# Designing an antibody Fv against a Mesorhizobium DUF982 protein

This site asks a binder to handle opposite charges and a hydrophobic surface at once. Its helices present acidic and basic side chains alongside exposed aromatic rings, and an adjoining loop offers mostly polar groups. Covering any of these polar atoms costs them water, so the binder has to supply suitable partners in return.

The target is a DUF982 domain-containing protein from an unclassified Mesorhizobium, and the sequence may represent one domain of it. All structures and binding effects described here are predicted by computation, and none is measured.

Target: MNDRIFDSPVFVNSGGSLVQEIADLEDALEFLYEWPKERRGVSYQTALRACQRAFDSDYPLSAARQAFCGFAKTAKIHQEVTGAILWVVPEGRSRSGGLVT

Starting Fv: VH: QVQLKESGPGLVAPSQSLSITCTVSGFSLTDYGVHWVRQPPGKGLEWLGVIGSDGSTTYNSALMSRVSISKDNSKSQVFLKMKSLQTDDTAMYYCARHSVLDDPDDDDRTYWGQGTSVTVSS VL: QAVVTQESALTTSPGETVTLTCRSSTGAVRQLNLPNWVQEKPDHLFTGLIGGTSGRQPGVPARFSGSLIGDKAALTITGAQTEDEAIYFCALSHKGVRVFGGGTKLTVL

This is the structural model for those sequences.
């Protein structure tokens, strides 16, 4: 059982019409490790540190989620979930639900 | 300066319980987790568990029925308790603050305690 | 569960480059596994060298570097020195549980 699942997923749109679901620390770290090096500012470093520490049980899971949200907002990729929900098909995975504004 | 220092009983009889205290200085237990590791004589390292900054704990699955980690943030102390000791629990016991970061600064260094020797002897 | 495997011993000479490796039984070592390299010198003196894949810790000599090579985490010592004779442990994280390798005894002749 993976007990590093976020209380609620974070949705991001990093370019294009698809919204990606970040449901756990593993998703968050994979996203951060693939983020372009030239765009790794302070909010990125904060999120990476928080997620790494939480993954190794050194930091609260909810605080890591909040730090990742902060990074996503600063990078202007955070997708707010309000009212209506659209199904999002994550790359290479089964379907999951999400809202696109 | 960041320091961790273990204090334990030295000698313990089989079937008894072990209590080791890790006293930290130079950082707050509300900001960092503390790991416990042991090294049996002539052998490698065995991770025992961690207590996170929020007090959450994770344990080595092979030992989790016998191991308990707690802390007192106000006293800067972390406690390892281990029950039902046997002779193969003889080891050096360490507390450590580990850094797993790809870009660590001076505040994110790994620090190890000096260790405390525990002998389980009948 | 997960087993972390290191070379049991390696021998090198001063000035040479040596690479120690760290393999996981669960599959290829990725950045997610948060590799960590620690040096043990006599009298149980433990020093953290590398955190994450390549994060050389402050105060660690520049000759030490971490990387991922193929399916393994790697610690490379470029221009080994006689004081580098030590036991080197790697640790990998698997779902919040940290697992140490058996350690590599590095001899520098």
């Amino acid at each position: 059982m993976n007990d590093r699942i976020f209380d609620s997923p974070v949705f991001v749109n990093s370019g294009g019409s698809l919204v990606q679901e970040i449901a756990d620390l593993e998703d968050a770290l994979e996203f951060l490790y693939e983020w372009p090096k030239e765009r790794r500012g302070v909010s990125y470093q904060t999120a990476l540190r928080a997620c790494q520490r939480a993954f190794d049980s050194d930091y609260p899971l909810s605080a890591a989620r909040q730090a990742f949200c902060g990074f996503a907002k600063t990078a202007k990729i955070h997708q707010e979930v309000t009212g209506a929900i659209l199904w999002v098909v994550p790359e290479g995975r089964s379907r999951s639900g999400g809202l696109v504004t | 300066q960041v320091q961790l220092k273990e204090s334990g009983p030295g000698l313990v009889a089989p079937s008894q319980s072990l209590s080791i205290t890790c006293t930290v200085s130079g950082f707050s237990l509300t900001d960092y987790g503390v790991h416990w590791v042991r090294q049996p004589p002539g052998k490698g390292l065995e991770w025992l568990g961690v207590i996170g900054s929020d007090g959450s704990t994770t344990y080595n699955s092979a030992l989790m029925s016998r191991v308990s980690i707690s802390k007192d943030n106000s006293k800067s102390q972390v406690f390892l308790k281990m029950k039902s000791l046997q002779t193969d629990d003889t080891a050096m016991y360490y507390c450590a603050r580990h850094s797993v970061l790809d870009d660590p600064d001076d505040d994110d260094r790994t620090y190890w305690g000096q260790g405390t020797s525990v002998t389980v002897s009948s | 569960q997960a087993v972390v495997t290191q070379e049991s011993a390696l021998t090198t000479s001063p000035g040479e480059t040596v690479t120690l490796t760290c393999r996981s039984s669960t599959g290829a070592v990725r950045q997610l596994n948060l590799p960590n390299w620690v040096q043990e010198k006599p009298d149980h003196l433990f020093t953290g060298l590398i955190g994450g894949t390549s994060g050389r810790q402050p105060g660690v000599p520049a000759r030490f570097s971490g990387s991922l090579i193929g399916d393994k985490a790697a610690l490379t010592i470029t221009g080994a020195q006689t004081e580098d004779e030590a036991i080197y442990f790697c640790a990998l994280s698997h779902k919040g549980v940290r697992v140490f390798g058996g350690g590599t005894k590095l001899t520098v002749l």

Numbering runs sequentially along each chain rather than following an antibody scheme. Binder residues are marked VH or VL, and all others belong to the target. Each mutant is compared with the parent, the best design up to that point.

In the starting model, VL Arg30 pairs with Glu26 and Glu30, VL Arg98 with Asp56, and VH Asp108 with Arg49. VL Leu32 and VL Leu34 rest against Phe55, while CDR-H2 meets the target loop at Ser57 and Pro60.

## VH G52W + VL Q31F

This mutant is predicted to bind worse. In the parent, VH Gly52 of CDR-H2 grazes Ser57 and Asp58, and VL Gln31 of CDR-L1 lies against Tyr33. The mutant cannot be placed reliably on the target, so its contacts are unknown. Phenylalanine is a plausible neighbor for a tyrosine ring, whereas tryptophan may need more room than the glycine site offers, but the two effects cannot be separated. Neither edit is kept.

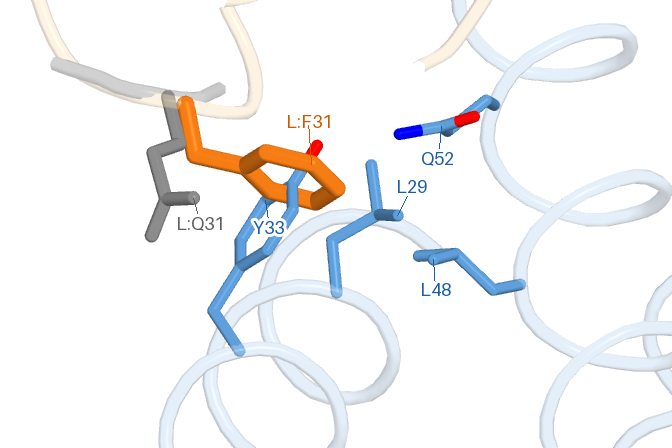
VL Q31F, overlaid on the parent's pose near Leu29, Tyr33, Leu48 and Gln52, with the old side chain in gray, the new one in orange and target residues in blue. Only one of the repeated predictions is pictured each time, with dashes for its possible hydrogen bonds; the text counts only contacts that most of the models share.

## VH G52Y

VH G52Y is disfavored by the calculation and is dropped. Again no dependable pose emerges, and this time the glycine replacement alone is responsible. With Ser57 and Asp58 already within reach of a residue that has no side chain, a ring probably crowds the target loop or distorts CDR-H2.

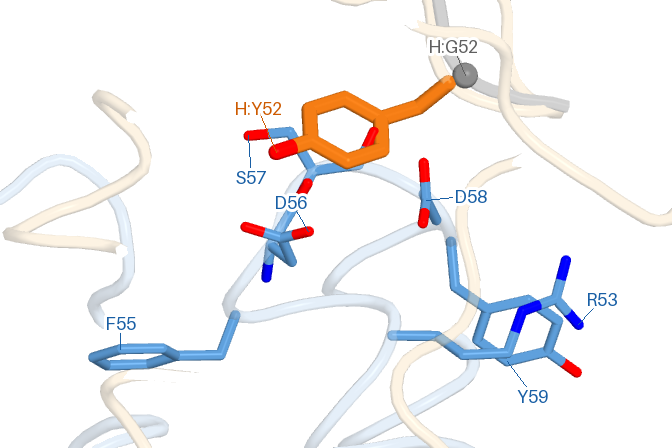
VH G52Y, overlaid on the parent's pose beside Arg53, Phe55 and the stretch from Asp56 to Tyr59.

## VH G52D + VH D102G

The predicted effect of this pair is negative, and the parent stays. The mutant's position on the target is uncertain. Aspartate at VH 52 would add bulk and a negative charge close to Asp58. Glycine at VH 102 removes a side chain from a residue that hydrogen-bonds to Gln52, and it may loosen CDR-H3. Either edit could account for the result.

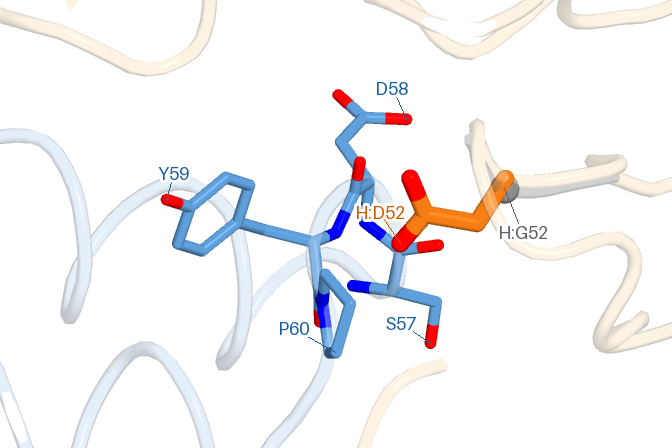
VH G52D, overlaid on the parent's pose next to Ser57, Asp58, Tyr59 and Pro60.

## VH D103E

VH D103E is expected to be a stronger binder and becomes the parent. VH Asp103 in CDR-H3 has no persistent partner on the target, while glutamate reaches just far enough to brush Gln45. The extra methylene preserves the charge and may let the carboxylate settle more comfortably at the edge of the interface. So faint a contact does not fully explain the improvement.

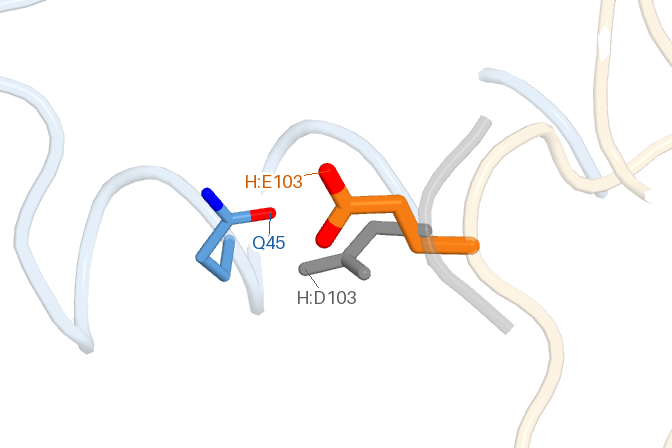
VH D103E near Gln45.

## VL L32N + VL R98N

This pair brings a large predicted loss and is discarded. In the parent, VL Leu32 sits against Glu26 and Phe55, and VL Arg98 in CDR-L3 forms a salt bridge with Asp56. The mutant yields no trustworthy pose. A short, neutral amide offers neither leucine's nonpolar surface nor arginine's reach and charge, so two anchors probably fail together, in unknown proportions.

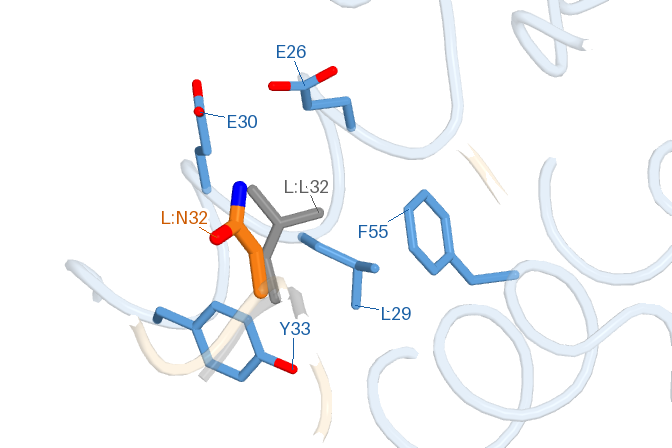
VL L32N, overlaid on the parent's pose among Glu26, Leu29, Glu30, Tyr33 and Phe55.

## VH G52K

VH G52K is expected to be a weaker binder, so glycine remains. Here the complex can be modelled: lysine leans on Ser57, where glycine made only a glancing contact. VH Asp102 also gains a backbone hydrogen bond to Gln52, and VL Leu34 gains contact with Asp56.

These additions do not explain the loss. Aromatic, acidic and basic replacements at VH 52 all appear in disfavored mutants, which suggests a constraint on space or backbone shape more than on charge.

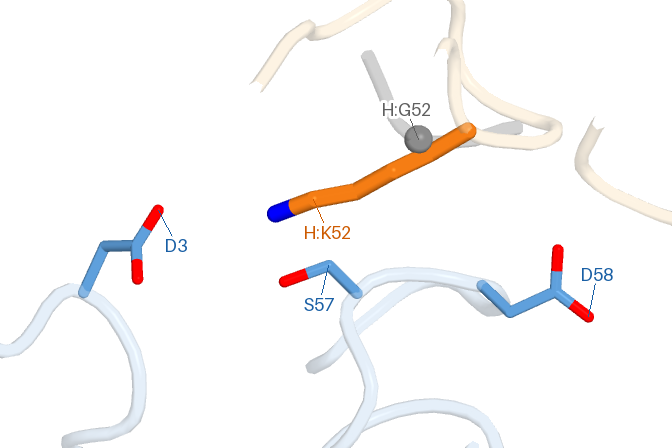
VH G52K with Asp3, Ser57 and Asp58.

## VH Y32Q

The calculation finds essentially no difference for VH Y32Q, and the edit is not adopted. Tyrosine and glutamine at this CDR-H1 position both only skim Arg53 and Asp58. The ring apparently contributes little, and the amide finds no hydrogen bond to the target.

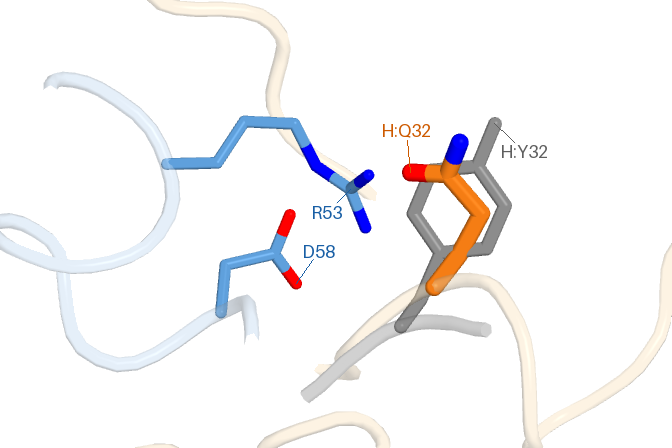
VH Y32Q beside Arg53 and Asp58.

## VL L32Q

VL L32Q is predicted to bind worse and is set aside. Leucine's contacts with Glu26 and Phe55 give way to glutamine contacts with Leu29 and Glu30. The position still meets the helix, but it no longer covers the phenylalanine ring. Together with the earlier asparagine mutant, this single edit suggests that a polar amide is a poor substitute for a hydrophobic side chain here.

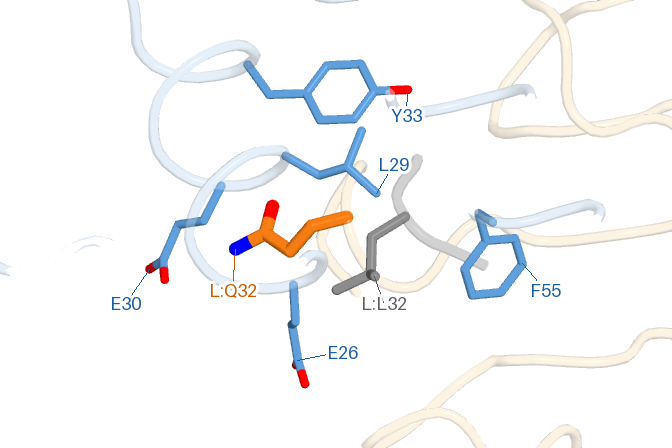
VL L32Q among Glu26, Leu29, Glu30, Tyr33 and Phe55.

## VL N33H

The predicted effect of VL N33H is neutral, and the parent is unchanged. Neither asparagine nor histidine holds a lasting contact with the target. Although this position lies between two interface leucines in CDR-L1, its own side chain seems to take little part.

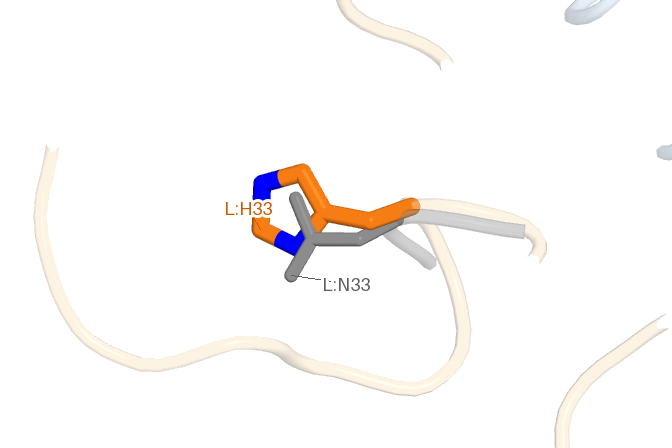
VL N33H, with no target residue near enough to show.

## VH D31H

VH D31H is predicted to bind about as well as the parent and is not retained. VH Asp31 in CDR-H1 hydrogen-bonds to Arg53 through its backbone, and histidine does the same. The bond does not use the side chain, which probably explains why removing a negative charge makes so little difference.

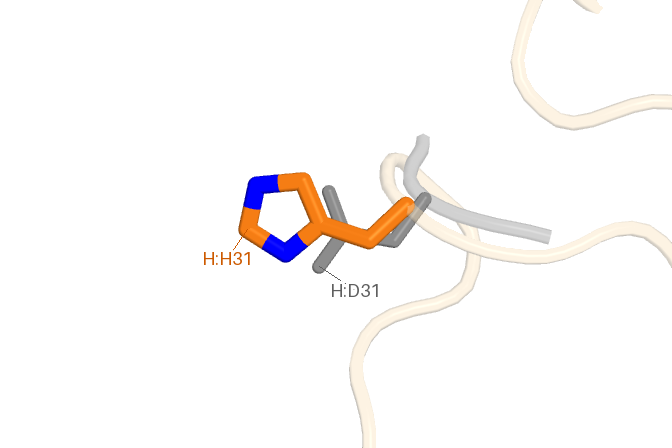
VH D31H, with no target residue within drawing range.

## VH D31N

VH D31N gives no clear predicted gain or loss, so aspartate stays. Asparagine keeps aspartate's shape without its charge, and the backbone bond to Arg53 survives. With three side chains performing alike, the position of the main chain appears to be what counts.

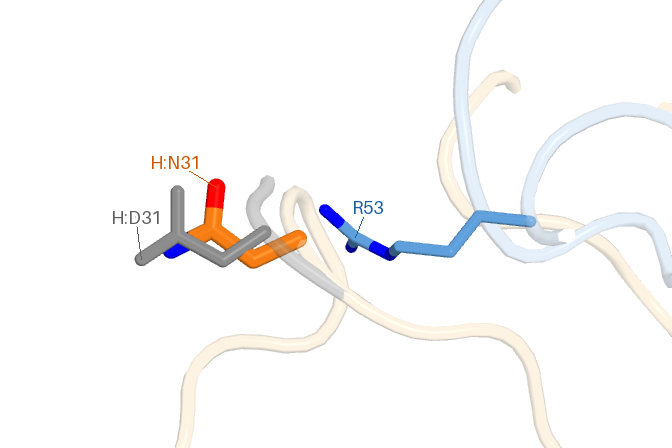
VH D31N next to Arg53.

## VH G33A + VL S93H

This mutant comes out level with the parent in the calculation, and neither edit is carried forward. VH Ala33 keeps glycine's backbone hydrogen bond to Asp58 and adds contact with Ser57. VL His93 lies against Phe55, which serine only grazes in the parent.

Elsewhere, VH Ser53 shifts its hydrogen bonding from the backbone of Asp58 to that of Ser57, and VH Asp102 gains a backbone bond to Gln52. However, VH Asp54 leaves Pro60 and VL Leu34 leaves Gln52. The added bulk seems to rearrange the interface, with new contacts offset by lost ones.

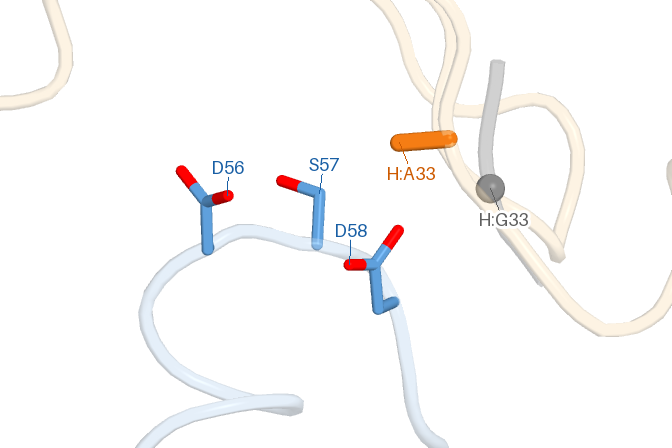
VH G33A beside Asp56, Ser57 and Asp58.

## VH S53T

VH S53T is favored by the calculation and is carried into the parent. Serine at this CDR-H2 position uses its side chain to hydrogen-bond to the backbone of Asp58. With threonine, the bond runs between the two backbones. VL Gly96 also gains a backbone hydrogen bond to Ser57, and VL Arg98 settles against Asp56.

Threonine's branched side chain restricts the local conformation, which may hold CDR-H2 in better register with the target loop and help seat CDR-L3.

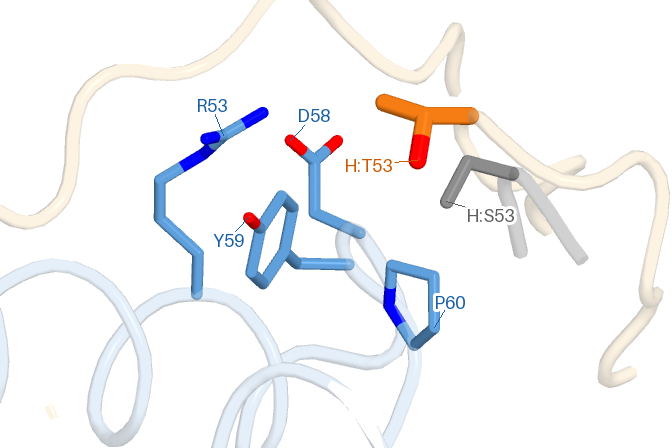
VH S53T with Arg53, Asp58, Tyr59 and Pro60.

## VH D108G + VL G96A

These edits give a predicted loss and are not kept. Glycine at VH 108 gives up the salt bridge to Arg49, although VH Asp105 forms one in its place. In CDR-L3, VL Gly96 hydrogen-bonds through its backbone to the main chain of Phe55 and to Ser57, whereas alanine loses these bonds and only brushes Asn2 and Ser57.

The added methyl group may disturb a close approach that glycine allows. Since Arg49 finds another partner, the lost backbone bonds are a plausible cause, but neither edit is tested alone.

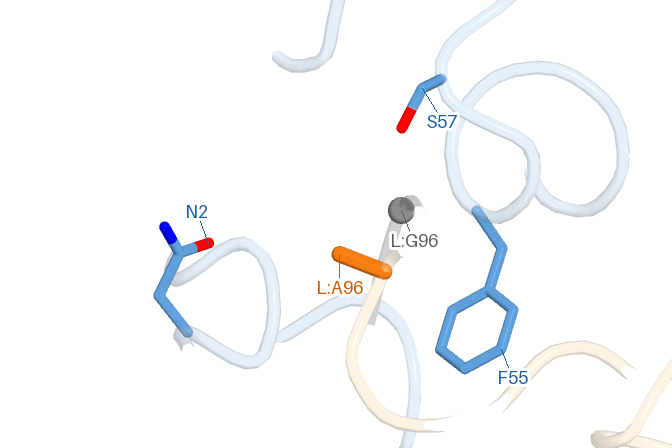
VL G96A near Asn2, Phe55 and Ser57.

## VH L101Y + VL K95P

This mutant is predicted to bind better and replaces the parent. In CDR-H3, VH Leu101 rests on Arg49 and Gln52, while tyrosine lies against Arg49 and Arg53. An aromatic face is well suited to arginine's flat, positively charged end.

In CDR-L3, VL Lys95 only skims Met1, Asn2, Arg4 and Phe55. Proline fits against Arg4 and Phe55, and its backbone hydrogen-bonds to Asn2. It also removes a positive charge near Arg4 and may stiffen the loop.

VH Glu103 gains a backbone hydrogen bond to Arg49, while the VH Thr58 bond to Ser57 and the close packing of VL Arg98 on Asp56 are lost, though that salt bridge persists. The improvement belongs to the pair, since neither edit is isolated.

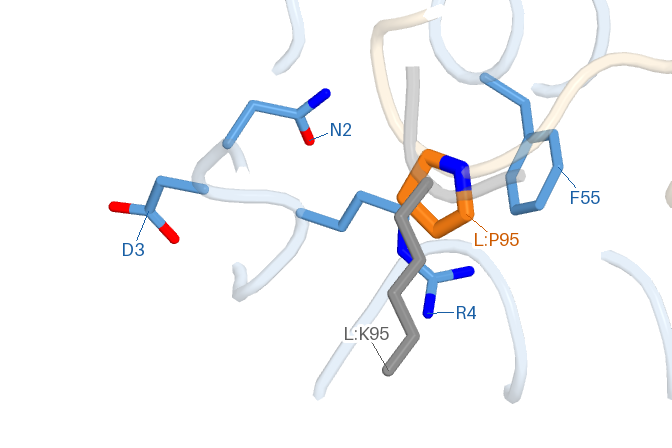
VL K95P with Asn2, Asp3, Arg4 and Phe55.

## The resulting design

The best design carries VH S53T + VH L101Y + VH D103E + VL K95P. It is predicted to bind far better than the starting Fv, and its interface is modelled with confidence.

Final Fv: VH: QVQLKESGPGLVAPSQSLSITCTVSGFSLTDYGVHWVRQPPGKGLEWLGVIGTDGSTTYNSALMSRVSISKDNSKSQVFLKMKSLQTDDTAMYYCARHSVYDEPDDDDRTYWGQGTSVTVSS VL: QAVVTQESALTTSPGETVTLTCRSSTGAVRQLNLPNWVQEKPDHLFTGLIGGTSGRQPGVPARFSGSLIGDKAALTITGAQTEDEAIYFCALSHPGVRVFGGGTKLTVL

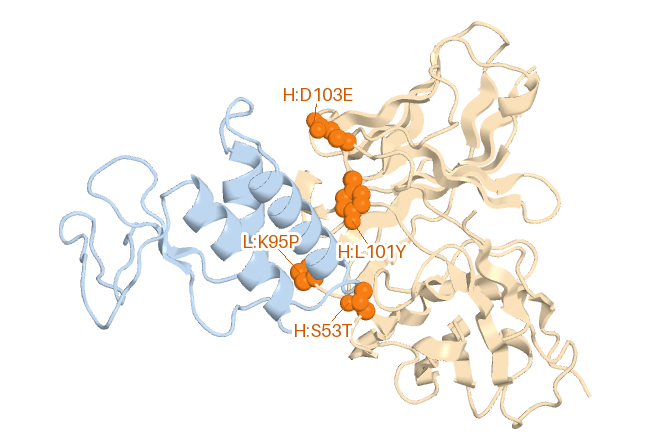
The final complex, with the target in pale blue, the binder in pale orange and the side chains that differ from the start as orange spheres.

## What this target wants

The predictions favor nonpolar cover around Phe55, supplied by VL Leu32, VL Leu34 and VL Pro95. The evidence is most direct at VL 32, where leucine is preferred to a polar amide.

The favored design also matches charges locally. VL Arg30 faces Glu26 and Glu30, VL Arg98 faces Asp56, and VH Asp105 and VH Asp108 face Arg49. Aromatic VH Tyr101 lies against Arg49 and Arg53, and glutamate is preferred to aspartate at VH 103. Of these, only the last preference rests on a single edit.

From Phe55 to Asp58, the models favor a close approach with backbone hydrogen bonds, made by VH Gly33, VH Thr53 and VL Gly96. VH 31, VH 32 and VL 33 tolerate the replacements tried without a predicted benefit.

The calculations argue against adding a side chain at VH 52 or making VL 32 polar. Less directly, they caution against enlarging VL Gly96 or removing the charged partners of Asp56 and Arg49.